Student: The target is a DUF3800 domain-containing protein from the Microgenomates group: MTKKLYCYVDETGQDTEGDIFIVSVVVPKDRDTLLSYLEQVEIRSGKGKFKWGRARPVKRLSYLKTVLSQKKFPFKIYYSLYKNTKEYKTLTILTIAKTVQSIPVYKQYKFMIYVDGLGEKDQRFYGAQLHQLNIPSRRIKGIKRDESNALIRFADSMCGFLRDLTESKGKDKELQSLYKVAVKNSLLIKI

The starting nanobody, numbered sequentially along its chain, is: EVQLQASGGGFVQPGGSLRLSCAASGYIENYLGMGWFRQAPGKEREFVSAINLYKNPKTYYADSVKGRFTISRDNSKNTVYLQMNSLRAEDTATYYCAPLLLLSGNFRSSDVKYWGQGTQVTVSS

A model of the two together, with the target as the first chain:
């Protein structure tokens, strides 16, 4: 019986015109329970439904510290950091493929892949490329602005966090500490 | 910024064999694959073979080389090889390797953004 795994994908850095590009992929163990949990943390932290860049720094950091420090609602986050390139579609496809292929026995799953802001033309294109990368059992869909949910907002927050960490160049000890904990606990995986 | 170095060309008699190497440096991991193209004098560059850069790599061949050429890679050295057997006079060309931003069943030279230096293969009596 084929099991489903869900991937929520967001990107940041296109505004740097090739200087930096980050792709984050959130993979919940149980989609619905993590979704509900994230909604509760959004409220309790005061981050709400704001994108990372528009949320107050104290509130968005409280949100991430809470989510990354608990073990009751498991997930993995895979990410890639690219520099000096504007090949955003290729790099997003690459990050998705590396994420899927990092999962043990990945061929036994059907992957439900949701990409923030992906248009229908690009859905077919991404699907064709993933097929050529030996990921034939998958469905890829774009998430429109009005279809936002807490899982894609978590991916957005991870992109924003990783970008802030990168741009701080080691001068933000609080961001560094959170990153180190997430990596030590095998929650955050650079690919 | 990726740099490609093709090597292993030479002079060989019909029916002979050559092995080309393409060593990549820089950000090759930002590409979906690597491919070989060739250009005979007075002709356009044409696709020869390609390989994706991930686990269980898929290989692609132009019809004119199927069964004679074999593409492979060494992940530890970021190197792709083209083993060319049963060479014919019409295989005479400058061979180029290129990184691939897209994977297709019908690769075209117009889809390539970066070209490295070529290596000459001459098949003649």
């Amino acid at each position: 019986m084929t099991k489903k795994l869900y991937c929520y994908v967001d990107e940041t850095g296109q505004d740097t015109e090739g200087d930096i590009f980050i792709v984050s992929v959130v993979v919940p163990k149980d989609r619905d329970t993590l979704l509900s949990y994230l909604e509760q943390v959004e409220i309790r932290s005061g981050k709400g439904k704001f994108k990372w860049g528009r949320a107050r720094p104290v509130k968005r950091l409280s949100y991430l510290k809470t989510v990354l420090s608990q073990k009751k609602f498991p997930f993995k986050i895979y990410y890639s950091l690219y520099k000096n390139t504007k090949e955003y579609k290729t790099l997003t496809i690459l990050t998705i493929a590396k994420t899927v292929q990092s999962i043990p026995v990945y061929k036994q799953y059907k992957f439900m892949i949701y990409v923030d802001g992906l248009g229908e033309k690009d859905q077919r294109f991404y699907g064709a490329q993933l097929h050529q990368l030996n990921i034939p059992s998958r469905r890829i869909k774009g998430i429109k602005r009005d279809e936002s949910n807490a899982l894609i907002r978590f991916a957005d927050s991870m992109c924003g966090f990783l970008r802030d960490l990168t741009e701080s160049k080691g001068k933000d000890k609080e961001l560094q500490s959170l990153y180190k904990v997430a990596v030590k606990n095998s929650l955050l995986i650079k690919i | 910024e990726v740099q490609l170095q093709a090597s292993g060309g030479g002079f060989v008699q019909p029916g002979g064999s050559l092995r080309l190497s393409c060593a990549a440096s820089g950000y090759i991991e930002n590409y979906l694959g690597m491919g070989w193209f060739r250009q005979a004098p007075g002709k356009e560059r044409e696709f020869v073979s390609a390989i994706n850069l991930y686990k269980n790599p898929k290989t692609y061949y132009a019809d004119s080389v199927k069964g004679r050429f074999t593409i492979s890679r060494d992940n530890s050295k970021n190197t792709v090889y083209l083993q060319m057997n049963s060479l014919r006079a019409e295989d005479t060309a400058t061979y180029y390797c290129a990184p691939l931003l897209l994977l297709s069943g019908n690769f075209r030279s117009s889809d390539v953004k970066y070209w490295g230096q070529g290596t000459q293969v001459t098949v003649s009596s």

Tutor: All structures and effects on binding here come from computer prediction, not measurement.

Student: Is the N56->I mutant predicted to bind better than the starting design?

Tutor: No, far worse. In CDR2, the backbone of N56 hydrogen-bonds to target N134, whereas the mutant has no reliable binding pose. Isoleucine keeps that backbone group, so its branched, greasy side chain may be what suits this polar spot poorly. The starting design remains our reference.

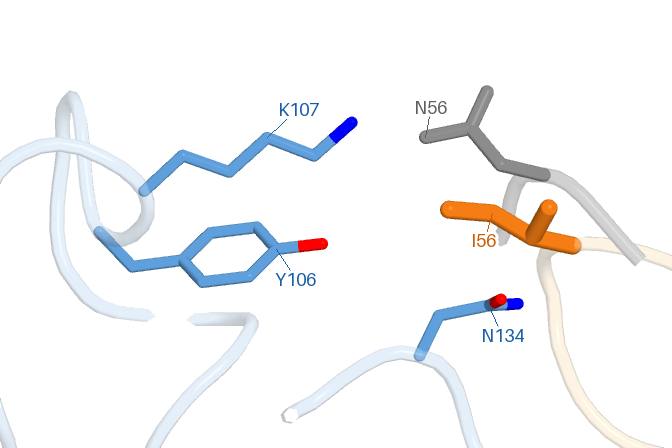
N56->I near target Y106, K107 and N134, with the old side chain gray, the new one orange and target residues blue. Dashes in these pictures mark polar contacts in a single prediction; the text counts only contacts that most of the models share.

Student: With K58->A, would the binder hold on more firmly?

Tutor: No, much less firmly, the prediction says. K58, also in CDR2, hydrogen-bonds to target Q132. Alanine has neither the reach nor a side-chain donor, which may be why the model can no longer place the binder with confidence.

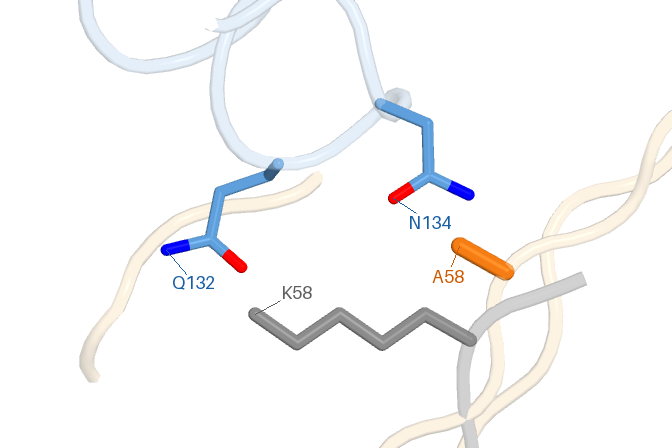
K58->A beside target Q132 and N134.

Student: Does N30->R/K58->R make a better or a worse binder?

Tutor: A better one, as modelled. In CDR1, N30 rests against target Y82 and L91; arginine keeps these, adds T85 and hydrogen-bonds to the backbone of K83. R58 lies against target Q132 and bonds to N134 and the backbones of H131 and Q132. Arginine's length and spread of donors plausibly help at both sites, though I can't divide the credit. This becomes the reference.

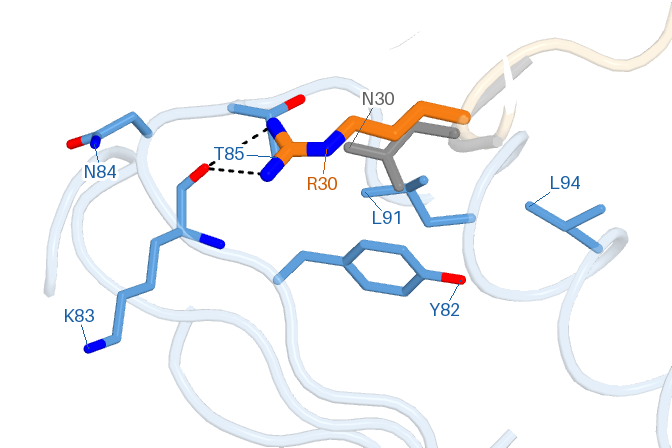
N30->R among target Y82, K83, T85 and L91.

Student: Does Y54->Q/L101->G reduce affinity?

Tutor: Yes, predicted affinity falls. Y54 in CDR2 covers target L94, K98 and L133, while glutamine reaches only L133. In CDR3, glycine keeps the backbone bond to target T90 but loses leucine's packing against E87 and T90. R58 also loses its bond to the target's Q132 backbone. Less nonpolar contact at either mutated site could be responsible.

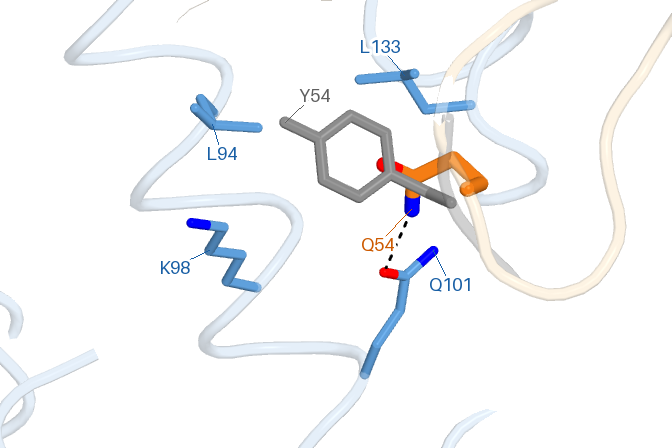
Y54->Q facing target L94, K98, Q101 and L133.

Student: Is L102->I/G105->S, both in CDR3, expected to be an improvement?

Tutor: Yes, it is predicted to bind better and becomes the reference. L102 touches target F125 and Q129, isoleucine only F125, and neither residue at 105 makes a lasting contact. The contacts don't explain the gain. Both replacements restrict the backbone more, so they might steady the loop.

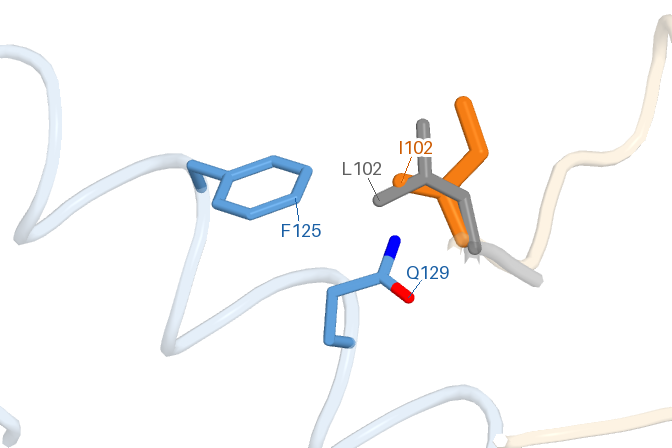
L102->I next to target F125 and Q129.

Student: Would L101->P/I102->V tighten the grip?

Tutor: No, the computed grip is far weaker. Proline retains the backbone bond to target T90 but gives up the side-chain packing on E87 and T90, while valine still meets F125. I suspect the lost packing or proline's constraint on the loop, although valine could contribute.

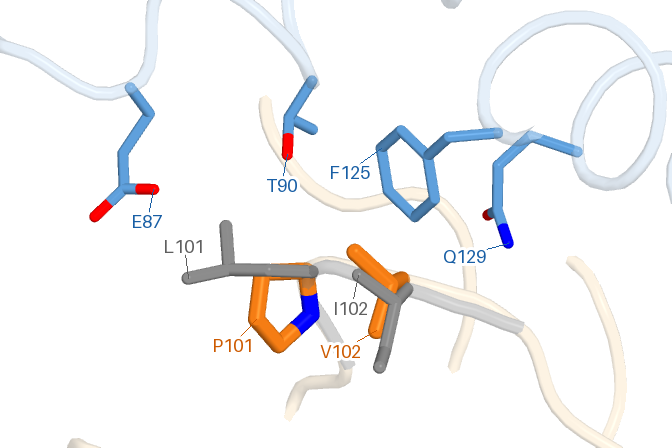
L101->P/I102->V with target E87, T90, F125 and Q129.

Student: Is the binder better or worse with R30->N/R58->K, which restores the original residues there?

Tutor: Worse, by prediction. N30 keeps target Y82 and L91 but loses T85 and the K83 backbone bond. K58 only grazes target Q132 and N134, and binder K55 loses its hold on target Q101. The arginine pair is thus favored with the altered CDR3 too, and it stays.

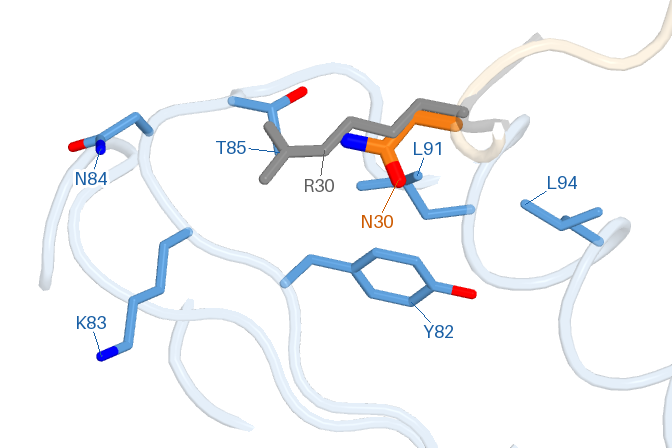
R30->N among target Y82, K83, T85 and L91.

Student: Does L101->F/L103->K cost affinity?

Tutor: Yes, a great deal in the model, which finds no convincing pose. In the reference, L101 fits against target E87 and T90, while L103 lies on Q132 and L133 and bonds through its backbone to Q129. Phenylalanine may be too bulky, or lysine's charge may be unwelcome beside target L133; this mutant can't distinguish the two.

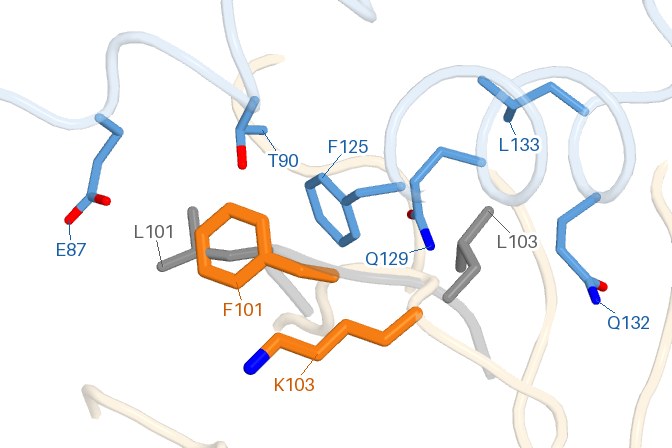
L101->F/L103->K laid onto the reference pose, with target E87, T90, Q129, Q132 and L133.

Student: Is E29->D predicted to bind better?

Tutor: No, comparably. This CDR1 glutamate just brushes target L94, and aspartate brushes L94 and K98. Shortening a peripheral side chain while keeping its charge seems to matter little. The reference keeps E29.

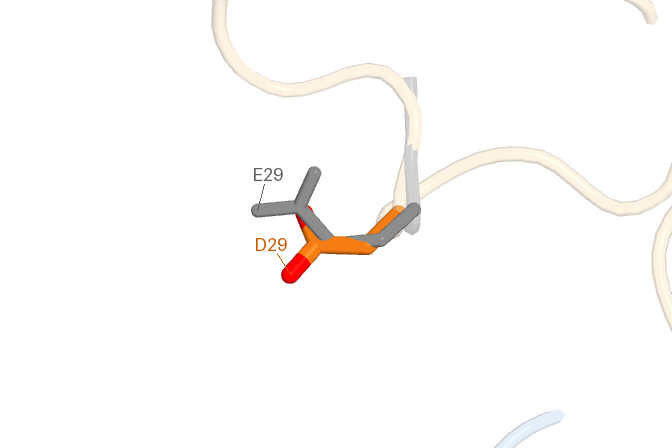
E29->D, with no target residue close enough to draw.

Student: Would R30->E/R58->Y hold the target more firmly?

Tutor: No, far less firmly in the prediction, with no dependable pose. The arginines donate hydrogen bonds to the target backbone, R30 at K83 and R58 at H131 and Q132. Glutamate cannot donate such bonds and reverses the charge, while rigid tyrosine may be unable to follow arginine's path. Either could be at fault.

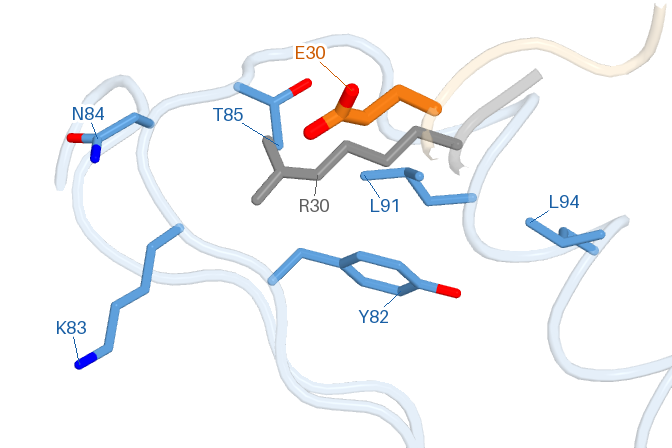
R30->E among target Y82, K83, T85 and L91.

Student: What about Y54->L, better or worse?

Tutor: Better, as computed, and it is the new reference. Tyrosine here lies on target L94 and K98; leucine lies on K98, Q101 and L133. The surrounding bonds shift too. Binder K55 gains a backbone bond to target Q101, and framework Y60 one to the backbone of target Q132. Meanwhile binder N52, N56 and R58 lose bonds to target Q132, N134 and H131, respectively. A compact hydrophobic side chain may let CDR2 settle more comfortably against the helices.

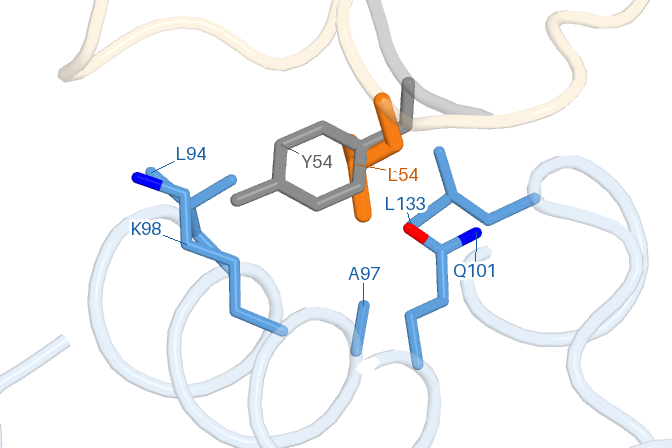
Y54->L facing target L94, A97, K98, Q101 and L133.

Student: Does R30->S/K55->P lower affinity?

Tutor: Yes, predicted affinity drops sharply. Serine loses target Y82 and the K83 backbone bond, and only skims T85, T90, L91 and L94. Proline, which has no backbone NH, loses the bond and most of the packing that K55 makes with target Q101. Binder L32 also leaves target I93, and Y60 loses a bond to Q132. New bonds from binder N56 and R58 apparently can't compensate.

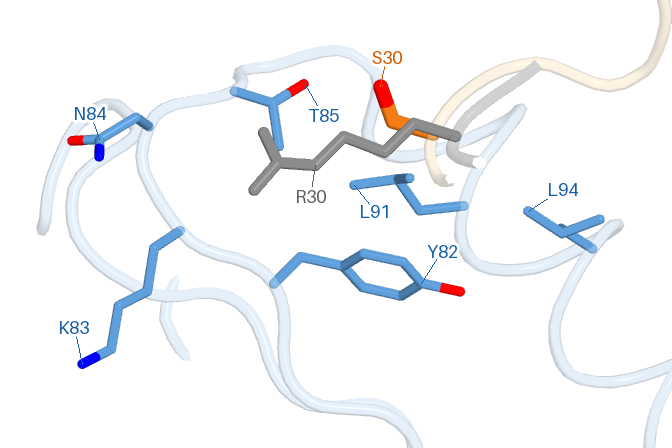
R30->S among target Y82, K83, T85, L91 and L94.

Student: Is N56->E/I102->T predicted to be the better binder?

Tutor: No, about equal. N56 now only grazes target Y106 and K107, whereas glutamate hydrogen-bonds to Y106 and forms a salt bridge with K107. Threonine still rests on target F125. The new polar bonds may barely repay the cost of shedding water, or threonine may offset a gain. The reference is unchanged.

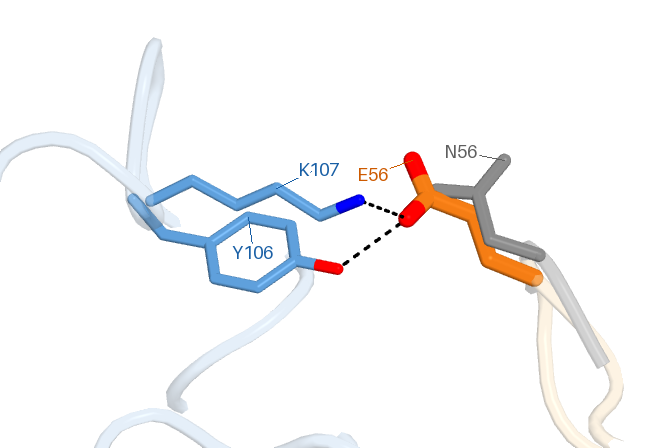
N56->E beside target Y106 and K107.

Student: Would S104->R give a firmer hold?

Tutor: No, the modelled hold is about the same. Serine and arginine at this CDR3 position both make only glancing contact with target Q132, so the extra length and charge seem to find no partner. S104 stays.

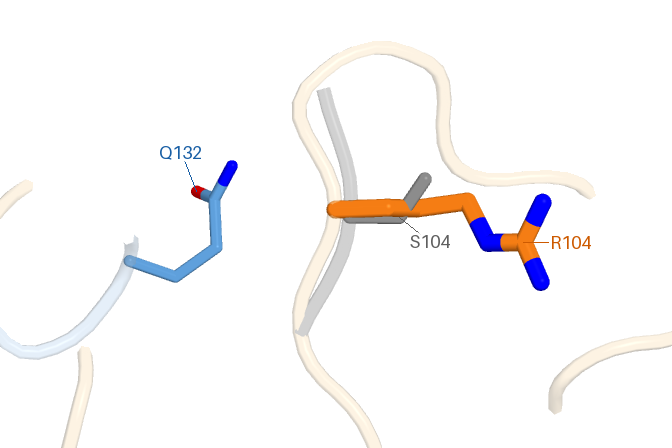
S104->R near target Q132.

Student: Does L103->Q make the binder better or worse?

Tutor: Worse, in the prediction. Glutamine keeps the backbone bond to target Q129 and still lies on Q132 and L133. Binder N56 and R58 even gain bonds, to target Q101 and H131. The contacts alone don't account for the decline, but a polar amide is probably a poorer neighbor for target L133 than leucine is.

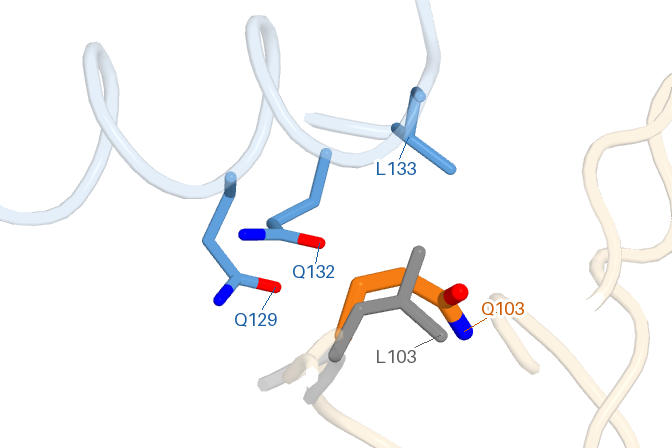
L103->Q against target Q129, Q132 and L133.

Student: Does K55->R reduce affinity?

Tutor: No, predicted affinity is steady. Both residues lie against target Q101 and bond to it through their own backbone. Arginine adds a bond to that residue's backbone, with no evident benefit. Either long, basic side chain seems to serve, and K55 stays.

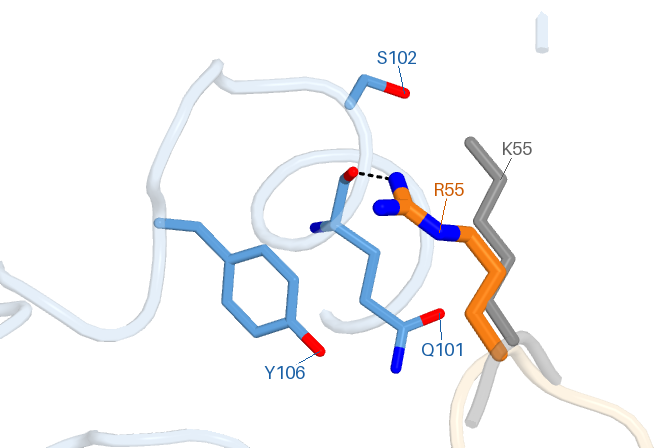
K55->R near target Q101, S102 and Y106.

Student: Is L101->R/S104->N expected to bind better?

Tutor: No, it is expected to bind worse. R101 forms a salt bridge with target E87 and keeps the backbone bond to T90, but no longer packs against T90. N104, like serine, hardly meets target Q132. Binder N56 and R58 gain bonds, while Y60 loses one to target Q132. Since position 104 tolerates arginine, I suspect 101, where a salt bridge may not replace leucine's fit.

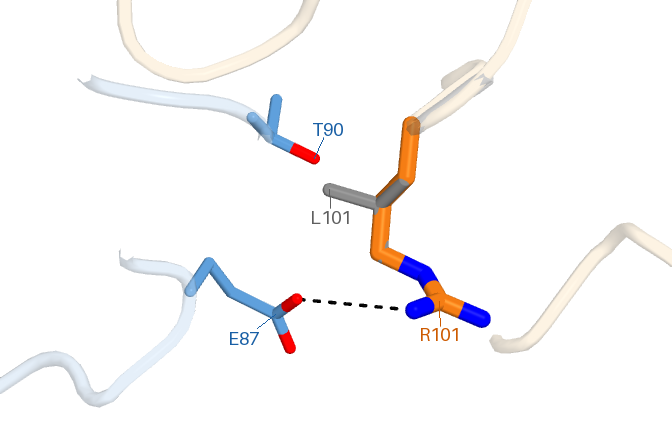
L101->R beside target E87 and T90.

Student: With L54->E/L103->V, would the binder hold on more firmly?

Tutor: No, much less firmly by prediction, and no trustworthy pose emerges. Both leucines lie on target L133, with L54 also meeting K98 and Q101, and L103 meeting Q132. Glutamate brings charge to a partly hydrophobic patch, and the shorter valine may not reach it. Either or both could undo the fit.

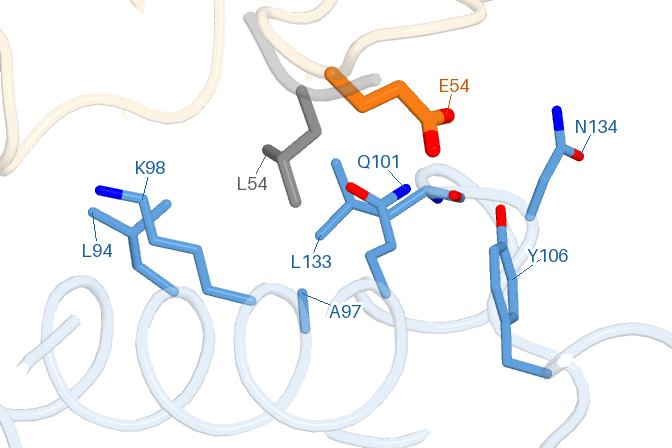
L54->E laid onto the reference pose, facing target L94, K98, Q101 and L133.

Student: Which design is best overall?

Tutor: The reference carrying N30->R/Y54->L/K58->R/L102->I/G105->S. It is predicted to bind far better than the starting design, with a confidently modelled interface: EVQLQASGGGFVQPGGSLRLSCAASGYIERYLGMGWFRQAPGKEREFVSAINLLKNPRTYYADSVKGRFTISRDNSKNTVYLQMNSLRAEDTATYYCAPLLILSSNFRSSDVKYWGQGTQVTVSS

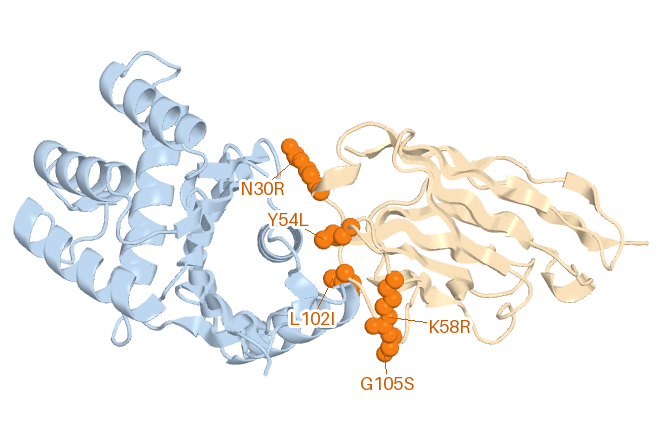
The final complex, with the target pale blue, the binder pale orange and the side chains that differ from the start as orange spheres.

Student: So what does this target want from a binder?

Tutor: The predictions favor medium-sized hydrophobic side chains against its helices. That means leucine at binder 54 and 103 around target L133, leucine at 101 on E87 and T90, and isoleucine at 102 on F125, where threonine appears tolerable. Binder L32 covers target T90, I93 and L94, though no mutant tests it.

Around that core they favor long hydrogen-bond donors: arginine at 30 reaching the target's K83 backbone, and lysine or arginine at 55 along target Q101. Arginine at 58 is favored together with R30, although it has no firm contact in the final model. Binder Y60 bonding to target Q132 and binder K113 pairing with target E87 are present at both start and finish, also untested. Binder positions 29 and 104 tolerate the changes made to them alone.

The predictions disfavor glutamine at 103, alanine at 58 and isoleucine at 56. With less certainty, because the mutations come in pairs, they also argue against polar or charged residues at 54, replacing L101, short or acidic residues at 30, and proline at 55. An extra hydrogen bond or salt bridge is no guarantee of better predicted binding, especially when it displaces hydrophobic packing.